The target is a glutaredoxin domain-containing protein from Pseudoalteromonas: MNIIKYLALFVVTLGLGWFGGTYGLQAVQNIFASQQIEKGDYALYGINEQTQVKLYTTQWCPFCKKATEYLVSRKIEFIKVDIEKNPEALKEFEALGGEVLPIILVSDGLIRGFNEAALESQLKSKNLL

The starting binder is an antibody Fv: VH: QVQLQESGPGLVKPSQTLSLTCSFSGFSLTDQNNIVGWIRQPSGKGLEWLAYIDPDDSITYNPSLKSRLTISKDTSKNQVSLKITSVTAADTAVYFCARNKLRFSDYWGQGTLVTVSS VL: DIQMTQSTSSLSASVGDRVTITCRASQRINNLLAWYQQKPGKAVKLLIYYANRLQSGVPSRFSGSGSGTDYTLTISSLQQEDFATYFCQQAYTDVPTFGQGTKLEIK

Predicted complex (target, then binder):
Amino acid sequence: MNIIKYLALFVVTLGLGWFGGTYGLQAVQNIFASQQIEKGDYALYGINEQTQVKLYTTQWCPFCKKATEYLVSRKIEFIKVDIEKNPEALKEFEALGGEVLPIILVSDGLIRGFNEAALESQLKSKNLL
Amino acid sequence: QVQLQESGPGLVKPSQTLSLTCSFSGFSLTDQNNIVGWIRQPSGKGLEWLAYIDPDDSITYNPSLKSRLTISKDTSKNQVSLKITSVTAADTAVYFCARNKLRFSDYWGQGTLVTVSS
Amino acid sequence: DIQMTQSTSSLSASVGDRVTITCRASQRINNLLAWYQQKPGKAVKLLIYYANRLQSGVPSRFSGSGSGTDYTLTISSLQQEDFATYFCQQAYTDVPTFGQGTKLEIK
């Protein structure tokens, strides 16, 4: 009976398509999150074993507020510096490329802007989340 | 390529509302770093900042004009609008819209002249 | 408000000259300063931001310097296309303010 064979093939092809689409989306999301993290040595900016997360902000930056809320809500320890009130923080911000706010340092990673997927990925990879 | 263009009425009578539209291309208001604002320049005078609107809908107005200003955005049309109520001859100026990179305006429109006259 | 003062409103120079335009803030602004070029009928152009960083696409003859309250824009060898009005702007406060402008004219 050919109808049962075609139904089974249809179910299998739907399953493979759904499965491939799901894993394909995850792989694309992981690649984009990885591409948004600049790896380096950020010890000169105060990153060490006691201070793994540092956030460069201004008082009026809307996505700095969102980044702060994200870190607080997940109970992540971090240092926040205001580049407009702290001349040394402004020098650090400029040395890090200084074009966007916030700049977020997590261990060996630099994230420009509040990219939640990149931030979550980096925090998890360093066992901070 | 980033481009911005202002459109406005050219001539407005005193006490009326001045409405301006900024249409732009080459960037989106959904990007967290794209802030659009309005600046004006009266003839032979300096530049005066008016308003910004941030990607998260936070709004900042020039305090001396705040009671008369309304800024709004239409993300799907790539437009930002400004209204100034109760205009007088002092509101005669070239009006610019600009995209801000951080707190600096890295791309400007060419400006549109608005004259307030009886 | 932070007042930005450009004490020279007009400056005459020849092609090839080194030109310096100054800007003073009424308080310290932590190098949160930009320079703009304005020509009639043209879009305003950002030249320098954070006091000394050159905007992409701006010729290297433009440079910025200064700190605290005193800032300068320098054009190392003036070209014909550089005749324009130049404005400084502070970004230290949430209410940006501009200098009055310095018009650079052909001698």
């Amino acid at each position: 009976m050919n109808i049962i064979k075609y139904l089974a093939l249809f179910v299998v092809t739907l399953g493979l398509g759904w499965f491939g689409g799901t894993y394909g989306l995850q792989a694309v999301q992981n690649i984009f999150a990885s591409q948004q993290i600049e790896k380096g040595d950020y010890a000169l900016y105060g990153i060490n074993e006691q201070t793994q997360v540092k956030l460069y902000t201004t008082q009026w930056c809307p996505f700095c507020k969102k980044a702060t809320e994200y870190l607080v809500s997940r109970k992540i320890e971090f240092i926040k510096v205001d580049i407009e009130k702290n001349p040394e923080a402004l020098k650090e911000f400029e040395a890090l490329g200084g074009e966007v706010l916030p700049i977020i340092l997590v261990s060996d990673g630099l994230i420009r802007g509040f990219n939640e997927a990149a931030l979550e990925s980096q925090l998890k990879s360093k066992n901070l989340l | 390529q980033v481009q911005l263009q202002e459109s406005g009425p050219g001539l407005v009578k005193p006490s009326q509302t001045l409405s301006l539209t900024c249409s732009f291309s080459g960037f989106s208001l959904t990007d967290q770093n794209n802030i659009v604002g309005w600046i004006r320049q009266p003839s032979g005078k300096g530049l005066e900042w008016l308003a910004y609107i941030d990607p998260d809908d936070s709004i900042t107005y020039n305090p001396s004009l705040k009671s008369r200003l309304t800024i709004s955005k239409d993300t799907s049309k790539n437009q930002v609008s400004l209204k100034i109520t109760s205009v007088t001859a002092a509101d005669t100026a070239v009006y610019f819209c600009a995209r801000n990179k951080l707190r600096f305006s890295d791309y400007w429109g060419q400006g549109t002249l608005v004259t307030v006259s009886s | 408000d932070i007042q930005m003062t450009q004490s020279t409103s007009s400056l005459s120079a020849s092609v090839g000259d080194r030109v310096t335009i100054t800007c003073r803030a009424s308080q310290r602004i932590n190098n949160l300063l930009a320079w703009y070029q304005q020509k009639p009928g043209k879009a305003v152009k950002l030249l320098i931001y954070y006091a000394n960083r050159l905007q992409s696409g701006v010729p290297s003859r433009f440079s910025g310097s200064g700190s605290g309250t005193d800032y300068t824009l320098t054009i190392s060898s003036l070209q014909q296309e550089d005749f324009a009005t130049y404005f400084c702007q502070q970004a230290y406060t949430d209410v940006p303010t501009f200098g009055q402008g310095t018009k650079l004219e052909i001698k």

Residues are numbered sequentially along each chain, not by an antibody convention. All structures and binding effects described here are computed predictions, not experimental observations.

The site on the target combines nonpolar side chains, among them Trp60, Pro62, Phe63, Phe93 and Leu101, with the acidic Glu84, Glu94 and Glu99. In the starting complex, heavy-chain Gln32 lies against target Phe63, Gly113 and Phe114, while heavy-chain Leu102 meets target Phe93, Glu99 and Leu101. The light chain covers target Glu84, Leu90 and Phe93. Each round edits the template, meaning the best design so far, and is judged against it.

In the first round, heavy-chain D54W is predicted to bind better. The original aspartate in CDR-H2 only grazes target Trp60 and Pro62, whereas the tryptophan packs against both. A broad indole plausibly suits these nonpolar rings better than a small carboxylate that prefers water. Nearby, heavy-chain Asp56 leaves target Pro62 for Phe63 and a salt bridge with Lys66, and heavy-chain Ser58 moves against the proline. Trp54 enters the template.

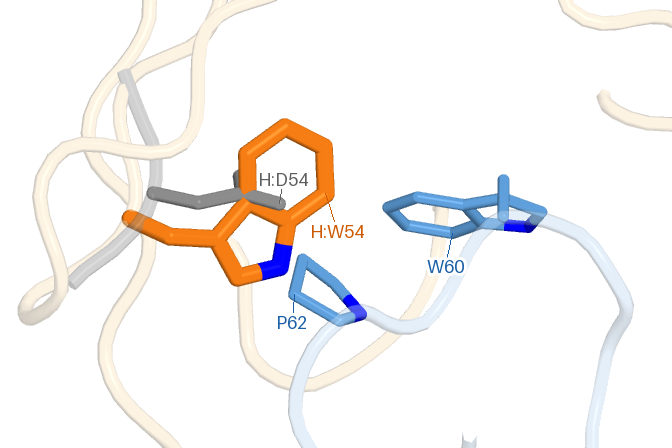
Heavy-chain D54W beside target Trp60 and Pro62, with the old side chain in gray, the new one in orange and target residues in blue. Dashes in these pictures mark polar contacts in a single prediction; the text counts only contacts that most of the models share.

With heavy-chain D106A, the modelled interface improves. Neither side chain at this CDR-H3 position keeps contact with the target, so the effect is presumably indirect. Heavy-chain Lys101 gains a salt bridge to target Glu99, and heavy-chain Pro55 and Asp56 settle on target Phe63 and Pro62, respectively. Meanwhile the Asp56 salt bridge and the Ser58 contact disappear, and heavy-chain Arg103 stops packing against target Glu84. Removing a negative charge may help the loop approach an acidic surface, though these exchanges do not establish a cause. Ala106 is kept.

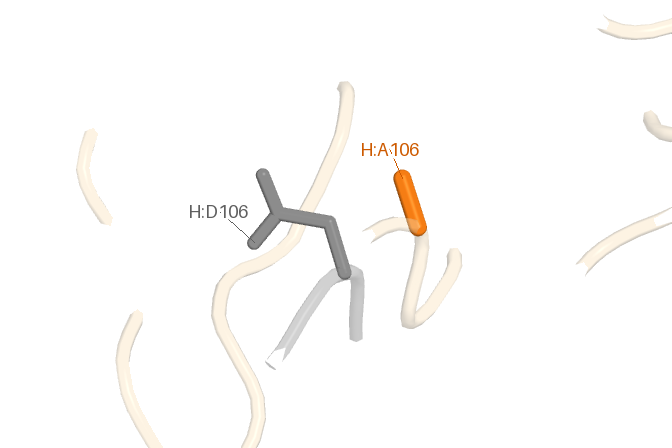
Heavy-chain D106A, with no target residue near enough to be drawn.

Light-chain Y49R comes out far behind in the prediction. This framework tyrosine forms a hydrogen bond with target Glu94, which arginine replaces with a salt bridge, and heavy-chain Arg103 also gains a salt bridge to target Glu84. However, light-chain Tyr50 loses both its hydrogen bond and its packing with Glu84, and heavy-chain Leu102 loses target Ile83. The new charge pairs apparently fail to repay the disturbance around them, and the template retains Tyr49.

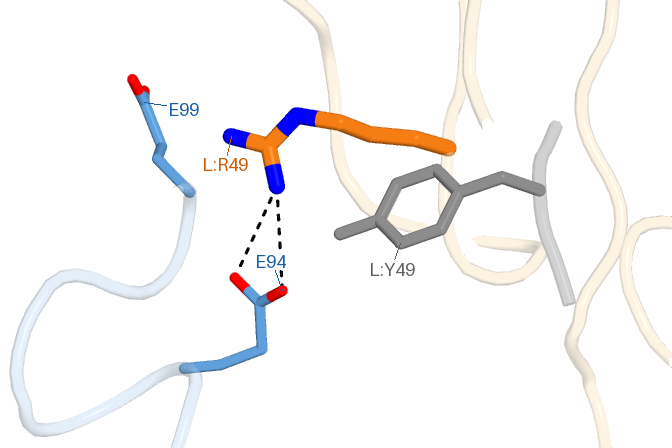
Light-chain Y49R with target Glu94 and Glu99.

The heavy-chain pair L102I/Y107F is expected to give a weaker binder. In CDR-H3, Leu102 reaches target Trp60, Ile83, Phe93 and Leu101, but isoleucine keeps only Trp60 and Phe93. Branching closer to the backbone may fit this hydrophobic patch less well. At heavy-chain position 107, removing the hydroxyl accompanies the loss of a faint contact with target Glu99. The reduced packing is a plausible cause, but the edits are not tested separately, and neither is kept.

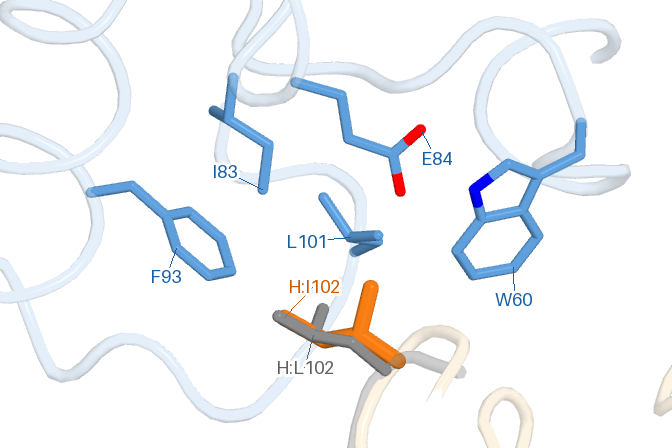
Heavy-chain L102I among target Trp60, Ile83, Glu84, Phe93 and Leu101.

Heavy-chain Q32W is predicted to be severely damaging. The CDR-H1 glutamine fits against target Phe63, Gly113 and Phe114 and forms a hydrogen bond with the Phe114 backbone. Tryptophan merely brushes Phe63, which suggests that the larger ring cannot take the place of the slender amide. Contacts also shift elsewhere: heavy-chain Asn33 meets target Phe63, heavy-chain Asn34 and Tyr107 gain hydrogen bonds to target Glu99, and light-chain Leu32 loses target Glu84. The template is unchanged.

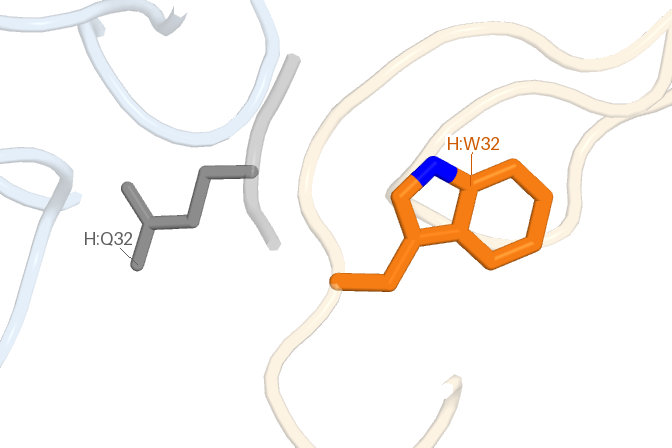
Heavy-chain Q32W, with the old binder overlaid on the new pose and no target residue close enough to draw.

The next round, heavy-chain K101F/S105P, comes out ahead in the prediction. Lys101 gives up its salt bridge to target Glu99, and phenylalanine packs against that same residue. Position 105 has no lasting target contact as serine or proline, and heavy-chain Leu102 loses its contact with target Ile83. An exposed salt bridge can be worth little in water, so a ring covering the glutamate's methylene groups may be a good exchange, while proline may stiffen CDR-H3. The benefit cannot be assigned to either edit alone, and both are carried forward.

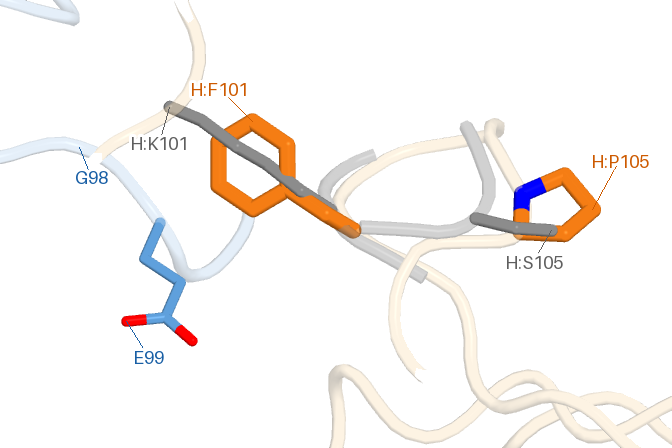
Heavy-chain K101F/S105P with target Gly98 and Glu99.

On introducing heavy-chain N33D, the modelled interface deteriorates. Both residues rest against target Val100 from CDR-H1, so the contacts do not explain the difference. One possibility is that a carboxylate is costly beside a nonpolar side chain and near target Glu99. Asn33 stays.

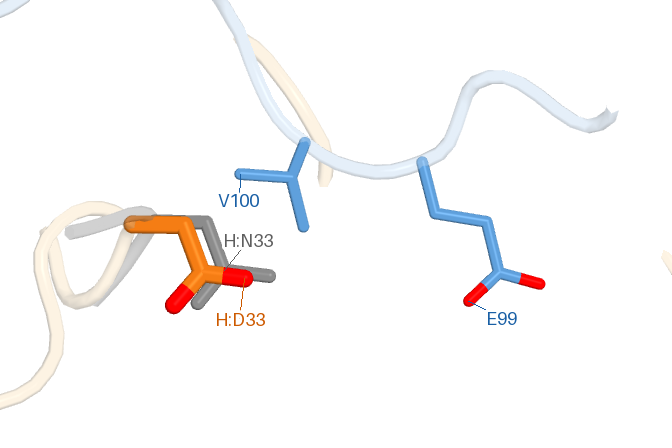
Heavy-chain N33D beside target Glu99 and Val100.

Heavy-chain Q32I is predicted to bind worse. Isoleucine holds no stable contact with the target, forfeiting the packing against Phe63, Gly113 and Phe114 along with the backbone hydrogen bond. Heavy-chain Leu102 regains target Ile83, evidently without making up the loss. Since both an aromatic and an aliphatic replacement fall behind, the position seems to depend on glutamine's reach and polar tip. The template keeps Gln32.

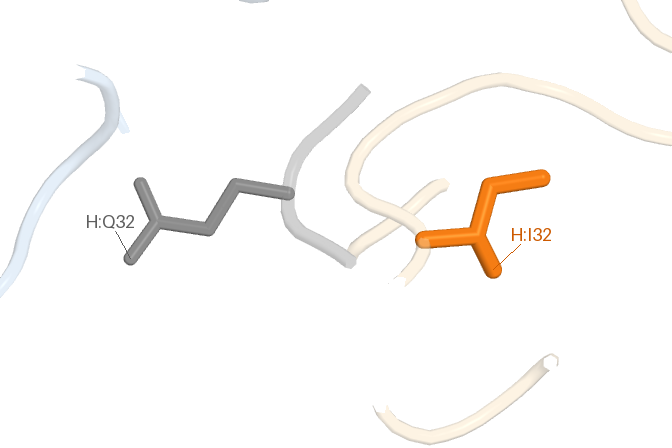
Heavy-chain Q32I, with the old binder superimposed on the new pose and no target residue within drawing range.

Heavy-chain I35F/R103G is expected to be a much weaker binder. In the template, Ile35 of CDR-H1 and Arg103 of CDR-H3 both lie against target Trp60. Phenylalanine maintains its contact, but glycine scarcely reaches the ring. Heavy-chain Leu102 also loses Trp60, and light-chain Tyr49 loses its hydrogen bond to target Glu94. Heavy-chain Trp54 picks up target Pro62 as heavy-chain Asp56 moves from it to target Phe63 and Lys66. Glycine may uncover the indole and loosen the loop, or phenylalanine may crowd its neighbours. The round cannot separate these effects, and both edits are dropped.

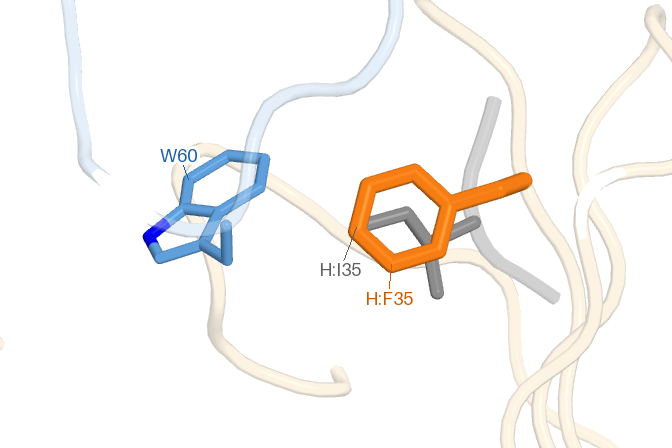
Heavy-chain I35F next to target Trp60.

Light-chain L32I/Q55L is predicted to be advantageous. Position 32 in CDR-L1 packs against target Glu84 as either leucine or isoleucine, and position 55 in CDR-L2 makes no persistent target contact before or after. The contacts therefore offer no explanation, although a subtle change in how the loops are supported is conceivable. The edits join the template together.

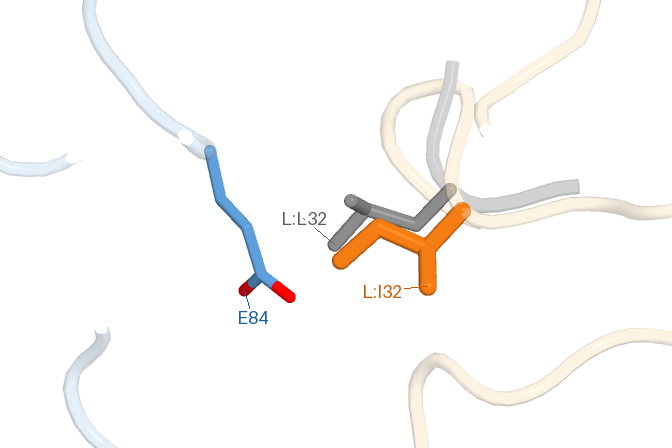
Light-chain L32I next to target Glu84.

Heavy-chain R99H leaves the prediction essentially unchanged. The CDR-H3 arginine forms a salt bridge with target Glu99, whereas the shorter, mostly neutral histidine does not hold on to the target. This charge pair appears to contribute little overall, perhaps because its attraction is offset by the cost of shedding water. Arg99 remains in the template.

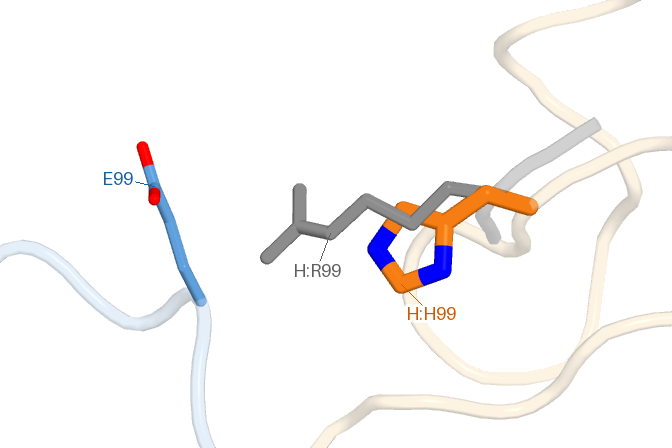
Heavy-chain R99H with target Glu99.

Heavy-chain I35L is predicted to be tolerated, with no clear gain or loss. In the current template Ile35 has only a glancing contact with target Trp60, and leucine lets it go. So marginal a contact seems dispensable when the replacement is similar in size, though this does not show whether the bulkier phenylalanine would be tolerated alone. The edit is not adopted.

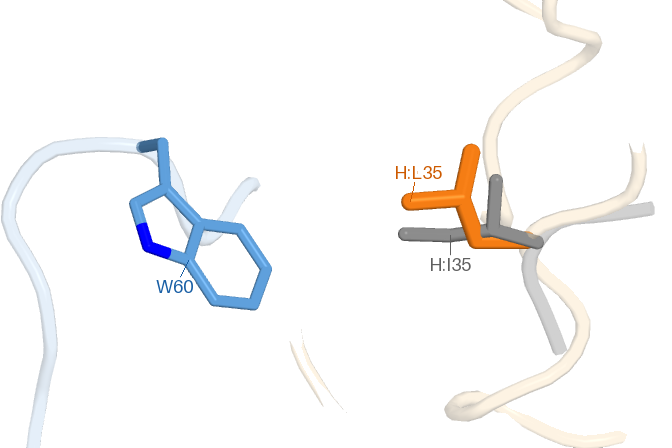
Heavy-chain I35L with target Trp60.

Heavy-chain D56E comes out about level in the prediction. Aspartate rests on target Pro62, and the longer glutamate extends to Phe63 as well. The charge is the same, and the extra contact probably adds little because an acidic side chain is an indifferent partner for nonpolar rings. Asp56 is retained.

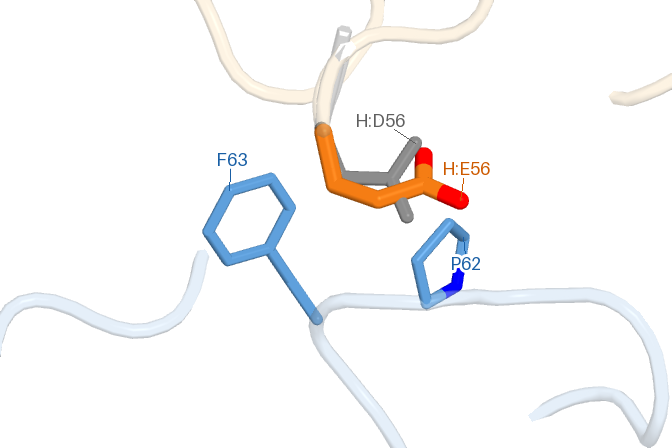
Heavy-chain D56E beside target Pro62 and Phe63.

With light-chain Y50K, the modelled interface deteriorates sharply. The CDR-L2 tyrosine forms a hydrogen bond with target Glu84 and lies against Glu84 and Leu90. Lysine still touches both, but its hydrogen bond goes to the Glu84 backbone. Farther away, heavy-chain Gln32 loses target Gly113 and heavy-chain Leu102 gains target Ile83. A flexible, charged chain probably cannot reproduce the flat surface and fixed hydroxyl of tyrosine, even beside an acidic residue. Tyr50 stays.

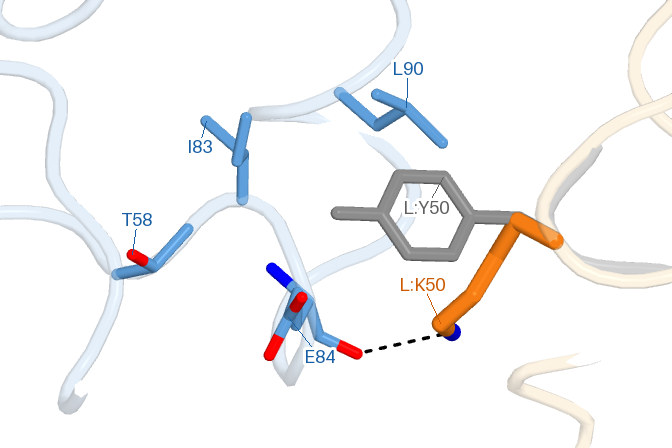
Light-chain Y50K among target Thr58, Ile83, Glu84 and Leu90.

The best design of the series carries heavy-chain D54W/K101F/S105P/D106A and light-chain L32I/Q55L. It is predicted to bind far better than the starting Fv, and its interface is modelled with confidence.

Its sequence is: VH: QVQLQESGPGLVKPSQTLSLTCSFSGFSLTDQNNIVGWIRQPSGKGLEWLAYIWPDDSITYNPSLKSRLTISKDTSKNQVSLKITSVTAADTAVYFCARNFLRFPAYWGQGTLVTVSS VL: DIQMTQSTSSLSASVGDRVTITCRASQRINNILAWYQQKPGKAVKLLIYYANRLLSGVPSRFSGSGSGTDYTLTISSLQQEDFATYFCQQAYTDVPTFGQGTKLEIK

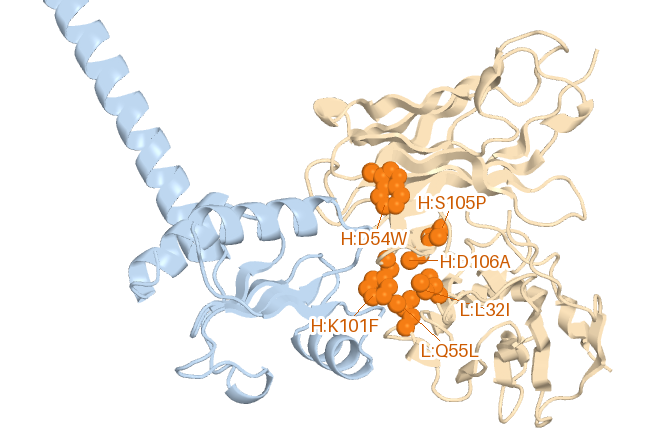
The whole final complex, with the target in pale blue, the binder in pale orange and side chains that differ from the start as orange spheres.

For this target, the predictions favor close nonpolar packing supported by well-placed hydrogen bonds. Target Trp60 is covered by a large aromatic at heavy-chain position 54, together with heavy-chain Leu102 and Arg103, and the leucine also reaches target Phe93 and Leu101. Glutamine is preferred at heavy-chain position 32, where it bonds to the target Phe114 backbone, and a neutral asparagine at position 33 beside target Val100. Light-chain Tyr49 and Tyr50 are the favored partners for target Glu94 and Glu84, with light-chain Arg53 also pairing with Glu94. Heavy-chain Ala106 is favored over aspartate, while heavy-chain Phe101 with Pro105, and light-chain Ile32 with Leu55, are supported only as pairs. Heavy-chain positions 35, 56 and 99 allow some latitude.

The predictions argue against hydrophobic replacements for heavy-chain Gln32, an acid at heavy-chain position 33 and, on the evidence of paired edits, reshaping heavy-chain Leu102 or removing the Arg103 side chain. They also strongly disfavor trading the light-chain tyrosines at 49 and 50 for basic residues, however inviting the target's glutamates appear.